User: How does a nanobody grip a site made largely of loops, where acidic side chains and exposed backbone lie beside small nonpolar patches? The target is a response regulator receiver domain-containing protein from Alphaproteobacteria.

Target sequence: MALIGHQPIASGSSELKGTHILLVEDSWQLGNAMKRLLRLLGADVSGPAATIADAERLIAEDTPDVGIIDINLRDGERSNDLIDRLHELCIPVLVVTGYSTVSLPPGKAEAILTKPVRAETLLATLRPILNRQKER

Starting nanobody: QLQLVESGGGLVQAGGSLRLSCTASGRSLIMGWFRQGPGKEREFVARIRIRSGGTYYADSVKGRFTISRDNAKNTLYLQMNSLKSEDTAVYYCAAADYPLAIEGSDYDSWGKGTRVTVSS

In silico complex, binder last:
């Protein structure tokens, strides 16, 4: 008996199972797309939060394992204060940006990804961040 | 292996609240709670990353249970609110040095458990 064809292993990717992610993004379309992608990978997602105040509320309800943060929020609001807060809480931060030349203060974000973000790139970036708890 | 000692179990009426504690002999990356109800397999309840406080909950308890830790006392807590009869179980404290630990096999230190009975 020969096997005919090879079907991709479907649905139920669980690479982020057991991970709680805070997503901060004020674009409705991008925020929802990112949430769907993260949920497909098995993550529990808080957000998307469109403002710093919403992000702070979500953190207070349940502390996340990692923050995925848009560097610039609508109306000139800046994510730097939130990134500093998360850093003080020892919550790693992954920055996502549409800008190729945006800089951050050194040492505050674990990584920076340029939009659009593919699932493979997101996983390859998140895995090391989530595994770095006692390296120092 | 860490020594883990649970306390705070008891009898409580449905809708009530109870707080479990677990004192640990040292530190780990992750601490969590599991439970085993009558005639059921042991199941995951919640875990916390010790350094950051990052939490993850089973769907069946999300919104009702809160896991927390006092690092100065090496003590893990589970605040259980809005208890239901299906929450009746022996609750186990567990610890792991694996950063994405949600399966029982990921945990290498276990307490002996504390019984919670929720009466209707």
């Amino acid at each position: 008996m020969a096997l005919i064809g090879h079907q991709p292993i479907a649905s139920g990717s669980s690479e982020l199972k057991g991970t709680h992610i805070l997503l901060v993004e004020d674009s409705w379309q991008l925020g929802n797309a990112m949430k769907r992608l993260l949920r497909l990978l098995g993550a529990d997602v808080s957000g998307p939060a469109a403002t710093i105040a919403d992000a702070e509320r979500l953190i207070a309800e349940d502390t996340p394992d990692v923050g995925i943060i848009d560097i610039n929020l609508r109306d000139g609001e800046r994510s730097n204060d939130l990134i500093d807060r998360l850093h003080e809480l020892c919550i790693p931060v992954l920055v996502v940006t549409g800008y190729s030349t945006v800089s951050l203060p050194p040492g505050k974000a674990e990584a920076i990804l340029t939009k659009p973000v593919r699932a493979e790139t997101l996983l390859a970036t998140l895995r090391p961040i989530l595994n770095r708890q006692k390296e120092r | 292996q860490l020594q883990l000692v649970e306390s705070g179990g008891g009898l409580v009426q449905a809708g009530g609240s109870l707080r479990l504690s677990c004192t640990a002999s040292g530190r780990s990356l992750i601490m969590g709670w599991f439970r085993q109800g009558p005639g059921k397999e042991r199941e995951f309840v919640a875990r916390i990353r010790i350094r950051s406080g990052g939490t993850y909950y089973a769907d069946s308890v999300k919104g009702r249970f809160t896991i927390s830790r006092d690092n100065a006392k090496n003590t893990l807590y589970l605040q259980m609110n809005s208890l239901k009869s299906e929450d009746t179980a022996v609750y186990y404290c567990a610890a792991a040095d694996y950063p994405l630990a949600i399966e029982g096999s990921d945990y290498d230190s276990w307490g002996k458990g504390t019984r919670v009975t929720v009466s209707s």

Reply: It needs to pair charges, satisfy backbone groups and cover those patches together. Every structure and outcome here is computed, not measured. Numbering runs sequentially along each chain, without an antibody scheme.

In the starting model, binder Arg47 and Arg49 form salt bridges with target Asp65, while binder Lys62 pairs with target Asp44. Binder Thr55 makes hydrogen bonds through its backbone to target His20 and Thr63. Binder Tyr56 and Ile102 lie around target Gly18, binder Arg51 and Ser52 meet target Cys90, and binder Pro99 and Leu100 rest on the target helix carrying Leu130 and Asn131.

User: What happens with L29V in the binder?

Reply: L29V ranks lower than the start, which remains the running best. Leu29 lies against target Gln133 and Lys134, whereas the valine candidate cannot be placed reliably on the target. The shorter side chain may lose that support in this background, but there is no dependable structure to confirm it.

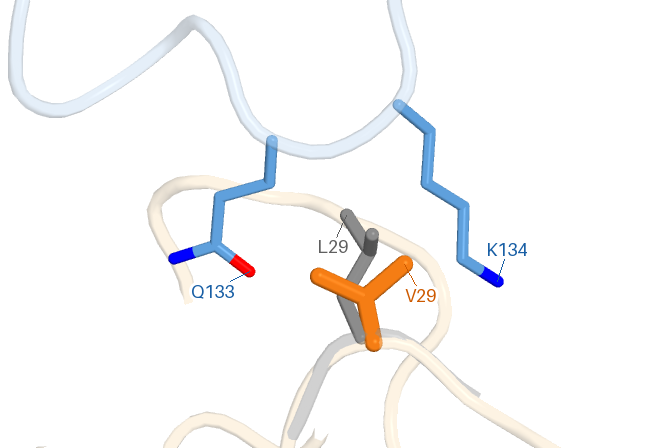
L29V is overlaid on the earlier pose, with the old side chain gray, the new one orange and target Gln133 and Lys134 blue. The close-ups each come from a single predicted structure, whose polar contacts are dashed; the text follows the consensus of the predictions, so the two can differ.

User: How does T55K fare?

Reply: T55K is predicted to weaken binding greatly, so threonine stays. Thr55 bonds through its backbone to target His20 and Thr63, and with lysine no convincing binding arrangement emerges. Lysine has the same backbone groups, so the likely difficulty is shape: compact, branched threonine may hold this segment in position where a long, charged chain cannot.

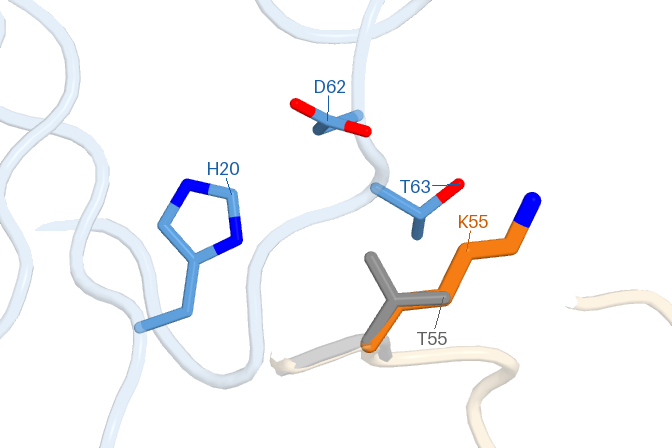
T55K is superimposed on the earlier pose beside target His20, Asp62 and Thr63.

User: And L100Y?

Reply: The L100Y candidate is a far poorer predicted binder and is set aside. Binder Leu100 makes a nonpolar contact with target Leu130, while the tyrosine version has no well-defined placement. A larger, rigid ring tipped with a hydroxyl may fit badly where leucine meets leucine.

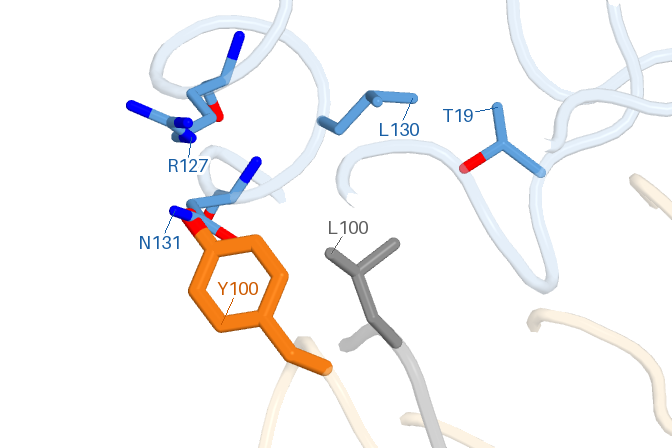
L100Y is laid onto the earlier pose near target Thr19, Arg127, Leu130 and Asn131.

User: What does G104P do?

Reply: With G104P the modelled interface improves, and this candidate becomes the running best. Neither glycine nor proline here touches the target consistently, and binder Leu29 loses its contact with target Gln133, so the contacts do not explain the gain. Proline restricts backbone motion and might steady the binder loop carrying Pro99, Leu100 and Ile102.

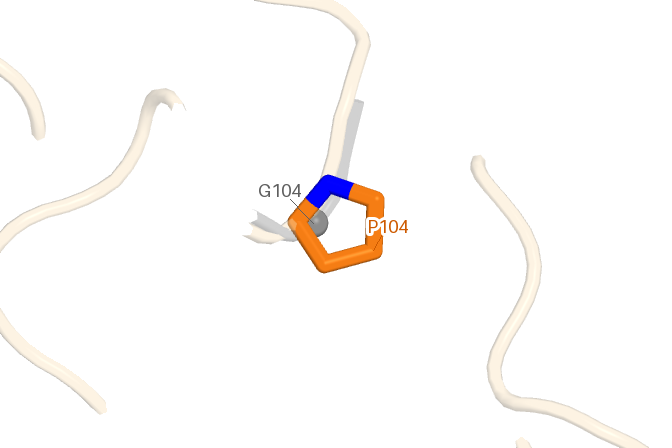
G104P is shown with no target residue close enough to draw.

User: With Pro104 in place, what about S52M?

Reply: S52M is expected to hurt, and serine is retained. Methionine keeps serine's contact with target Cys90 and also reaches target Gln133. Elsewhere, binder Pro99 picks up target Lys134, but binder Arg51 comes away from Cys90. The added bulk may displace a useful neighbour, outweighing the new contacts.

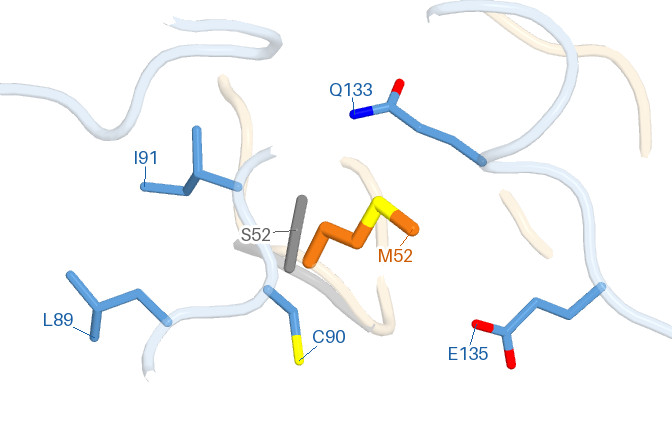
S52M appears with target Leu89, Cys90, Ile91, Gln133 and Glu135.

User: How does R49N compare?

Reply: R49N ranks far lower and is dropped. In the running best, Arg49 lies along target Asp65 and Gln133, forming a salt bridge with the former and a hydrogen bond with the latter. The asparagine candidate finds no reliable position. Being short and neutral, asparagine probably supplies neither the reach nor the charge that suits Asp65.

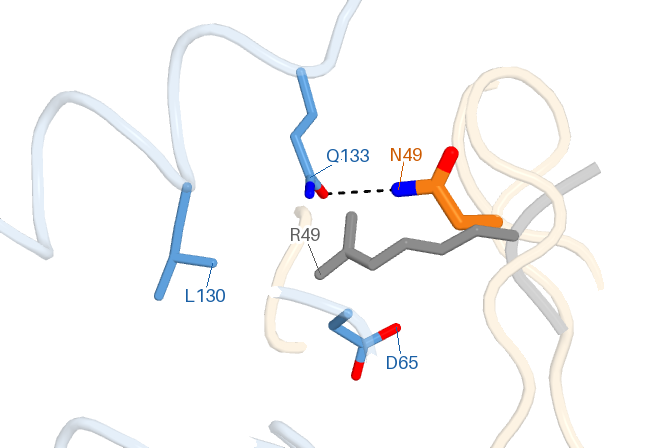
R49N is shown beside target Asp65, Leu130 and Gln133.

User: What about R49Q at the same position?

Reply: R49Q also makes a much poorer predicted binder, so Arg49 remains. Arginine's links to target Asp65 and Gln133 give way to an uncertain complex. Glutamine is longer than asparagine but still cannot form a salt bridge, suggesting that a little extra reach does not make an amide sufficient.

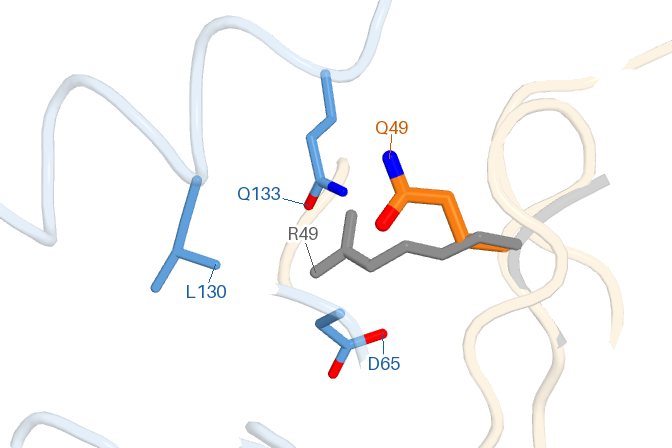
R49Q is overlaid on the earlier pose with target Asp65, Leu130 and Gln133.

User: What does L29V do in the design carrying G104P?

Reply: Here L29V is predicted to strengthen binding, making L29V/G104P the running best. Leu29 in this background touches only target Lys134, while valine lies against target Gln133, Lys134 and Glu135. Binder Arg27 also meets target Arg136. The compact side chain may let the target's tail settle closer. Since the same substitution ranks lower in the starting design, its value appears to depend on Pro104.

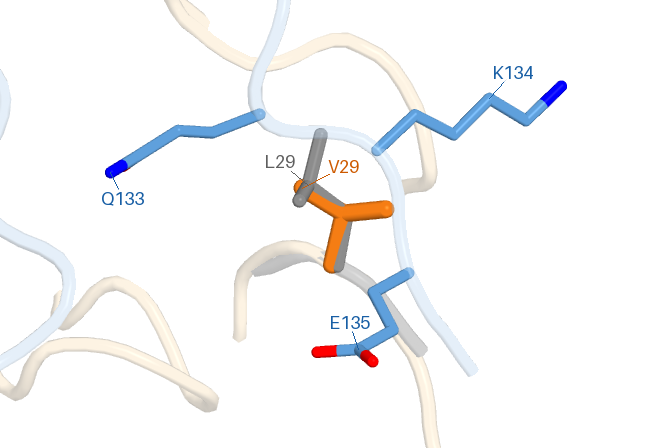
L29V appears alongside target Gln133, Lys134 and Glu135.

User: What is the effect of R51P?

Reply: R51P leaves the ranking about the same and is not carried forward. Proline preserves arginine's contact with target Cys90 but gives up its salt bridge to target Glu135. The backbone of binder Asp97 gains a hydrogen bond to target Gln133, while binder Arg27 leaves target Arg136. These changes may offset one another, or that salt bridge may contribute little.

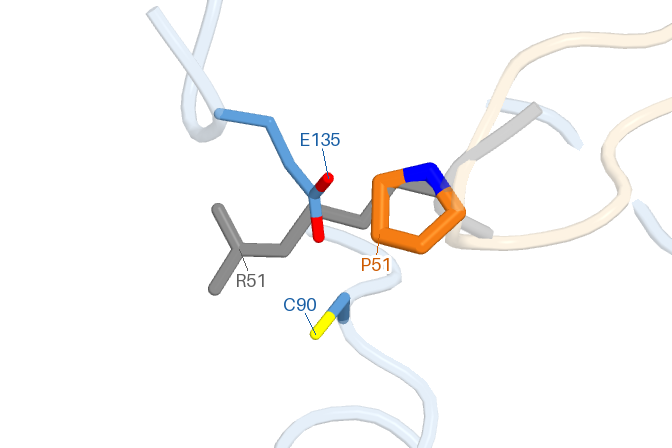
R51P is drawn with target Cys90 and Glu135.

User: And A101G?

Reply: A101G gives a better predicted binder, so the running best is now L29V/A101G/G104P. Neither alanine nor glycine holds a lasting target contact. However, neighbouring binder Leu100 now reaches target Thr19, while binder Arg27 loses target Arg136. Removing the methyl group plausibly lets the loop adjust and seat Leu100 more fully.

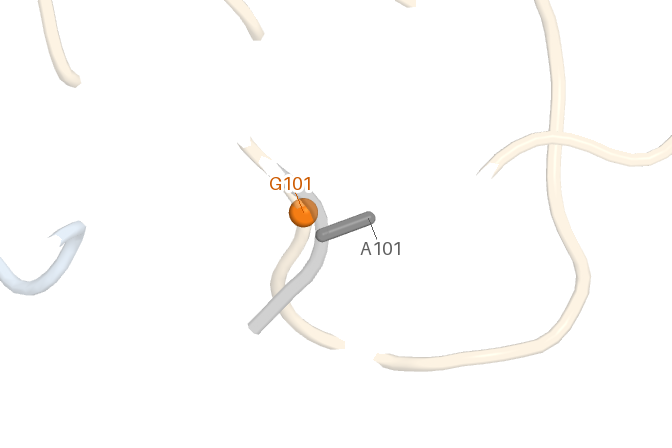
A101G is shown without target residues, as none lies near enough.

User: How does S52K fare on that background?

Reply: The modelled interface deteriorates with S52K, and the running best stands. Serine sits against target Cys90, whereas lysine only grazes target Thr63, Leu89, Cys90, Ile129 and Arg132. Binder Arg49 loses its close packing with target Asp65, as does binder Arg51 with Cys90. The long chain seems to disturb its neighbours without finding a place of its own.

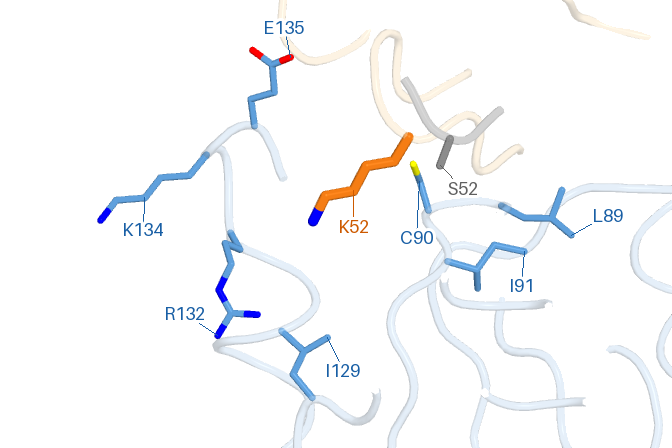
S52K is shown among target residues including Leu89, Cys90, Ile129 and Arg132.

User: What about G53Q, one position along?

Reply: G53Q is predicted to weaken binding and is not kept. Both glycine and glutamine only brush target Thr63, but the substitution costs binder Arg49 its salt bridge with target Asp65. Adding a side chain may alter the loop's shape while offering little in return.

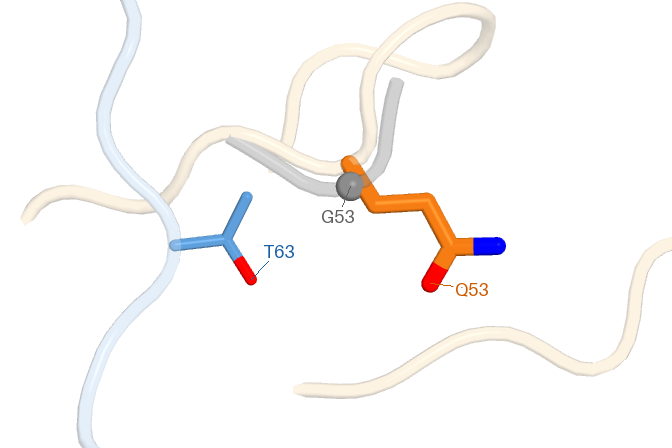
G53Q appears next to target Thr63.

User: How does S52I rank?

Reply: S52I ranks lower, so Ser52 stays. Isoleucine adds contact with target Asp65 to the existing one with Cys90, but binder Arg49 loses its salt bridge to that aspartate. Binder Arg51 exchanges its Cys90 contact for a hydrogen bond to the backbone of target Lys134. Methionine, lysine and isoleucine all separate Arg51 from Cys90, which points to size as their shared problem.

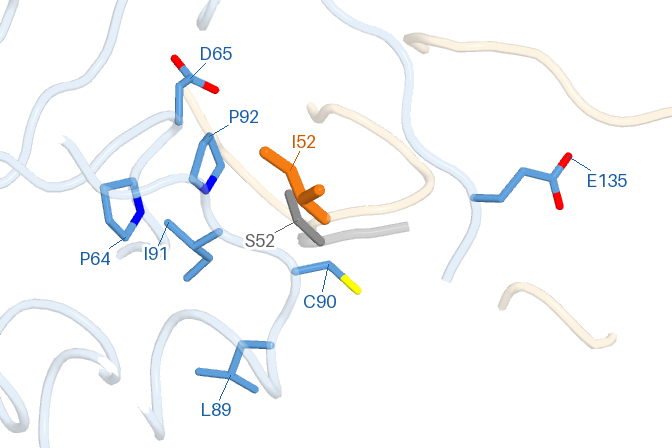
S52I is drawn with nearby target residues including Asp65, Cys90 and Glu135.

User: What does R49N do in the current running best?

Reply: R49N is again expected to hurt badly, and arginine is retained. Here Arg49 pairs with target Asp65 and donates a hydrogen bond to the backbone of target Leu130, whereas asparagine merely skims target Gln133. Binder Thr55 loses a hydrogen bond to target Thr63, binder Leu100 leaves target Thr19, and binder Pro99 shifts from target Asn131 to Lys134. Such widespread changes suggest that Arg49 helps align the whole interface.

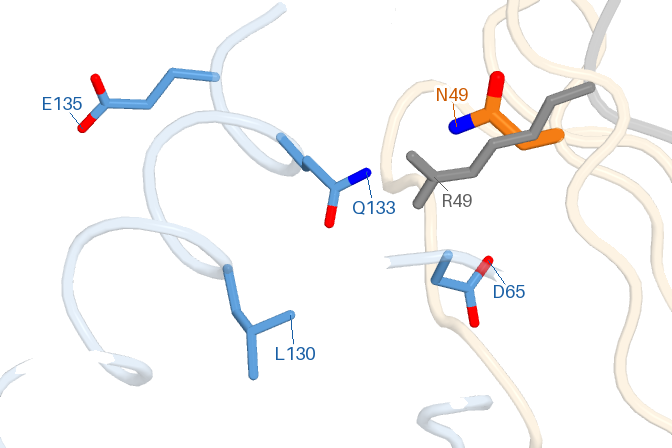
R49N appears with target Asp65, Leu130, Gln133 and Glu135.

User: And G53H?

Reply: G53H yields a poorer predicted binder, leaving glycine in place. Histidine, like glycine, makes only glancing contact with target Thr63. Binder Arg49 actually gains packing and a hydrogen bond with target Gln133, so the contacts do not account for the decline. Together with G53Q, this suggests that the loop prefers a backbone shape most accessible to glycine.

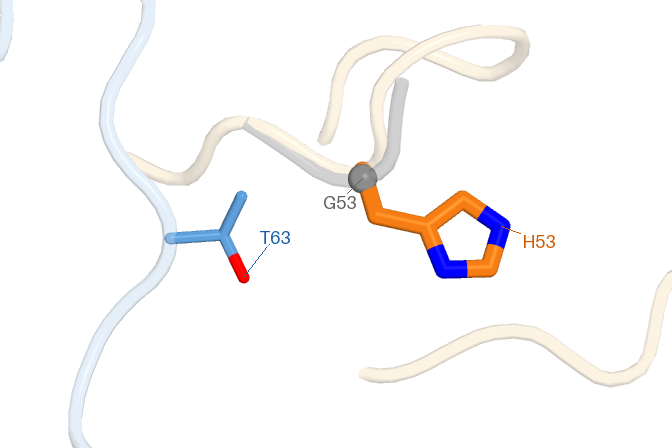
G53H is shown near target Thr63.

User: What happens with R49K?

Reply: R49K ranks far lower, and the running best is unchanged. Arginine engages both target Asp65 and the backbone of target Leu130, while the lysine candidate has no trustworthy placement. Positive charge alone therefore seems insufficient. Arginine's longer side chain ends in a flat guanidinium group that can donate hydrogen bonds across a wider span than lysine's amine.

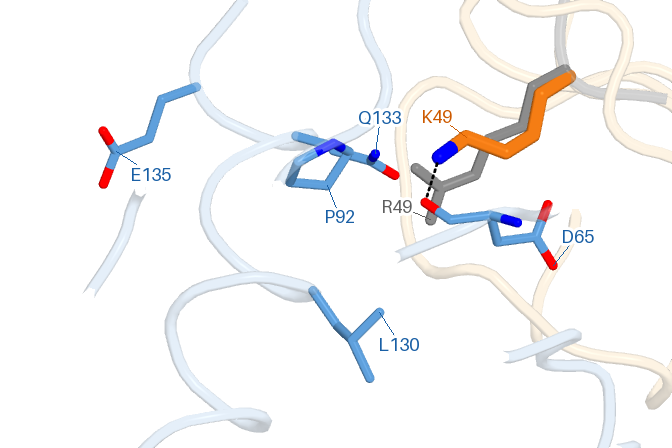
R49K is superimposed on the earlier pose near target Asp65, Pro92, Leu130, Gln133 and Glu135.

User: Which candidate is best overall?

Reply: L29V/A101G/G104P is a far better predicted binder than the start, and its interface is modelled with confidence.

Its sequence: QLQLVESGGGLVQAGGSLRLSCTASGRSVIMGWFRQGPGKEREFVARIRIRSGGTYYADSVKGRFTISRDNAKNTLYLQMNSLKSEDTAVYYCAAADYPLGIEPSDYDSWGKGTRVTVSS

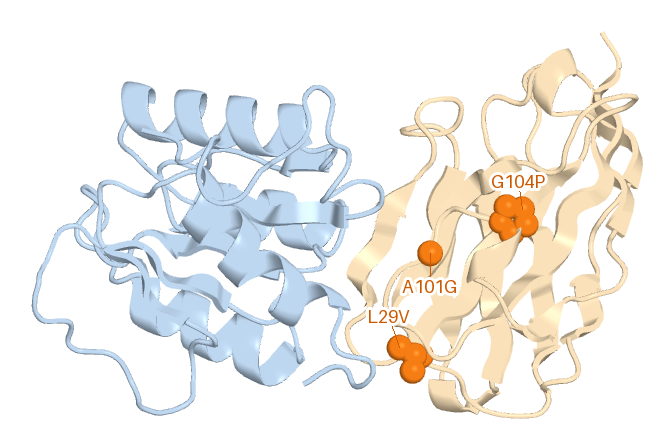
The whole complex shows the target in pale blue and the binder in pale orange, with L29V/A101G/G104P as orange spheres.

User: What does this target want from a binder?

Reply: The predictions favor arginine at binder position 49, spanning target Asp65 and the Leu130 backbone, threonine at 55 beside target His20 and Thr63, and leucine at 100 against target Thr19 and Leu130. Binder Arg47 and Lys62 supply further salt bridges, and Tyr56 and Ile102 cover the target loop around Gly18, although no substitution tests their importance.

Around that core, the models prefer small binder residues at Ser52 and Gly53, plus Gly101 and Pro104, which probably act through loop shape. Valine at 29 is favored once Pro104 is present, and position 51 accepts arginine or proline against target Cys90.

The predictions argue against added bulk at binder positions 52 and 53, and most strongly against lysine at 55, tyrosine at 100, or replacing Arg49 with either an amide or lysine.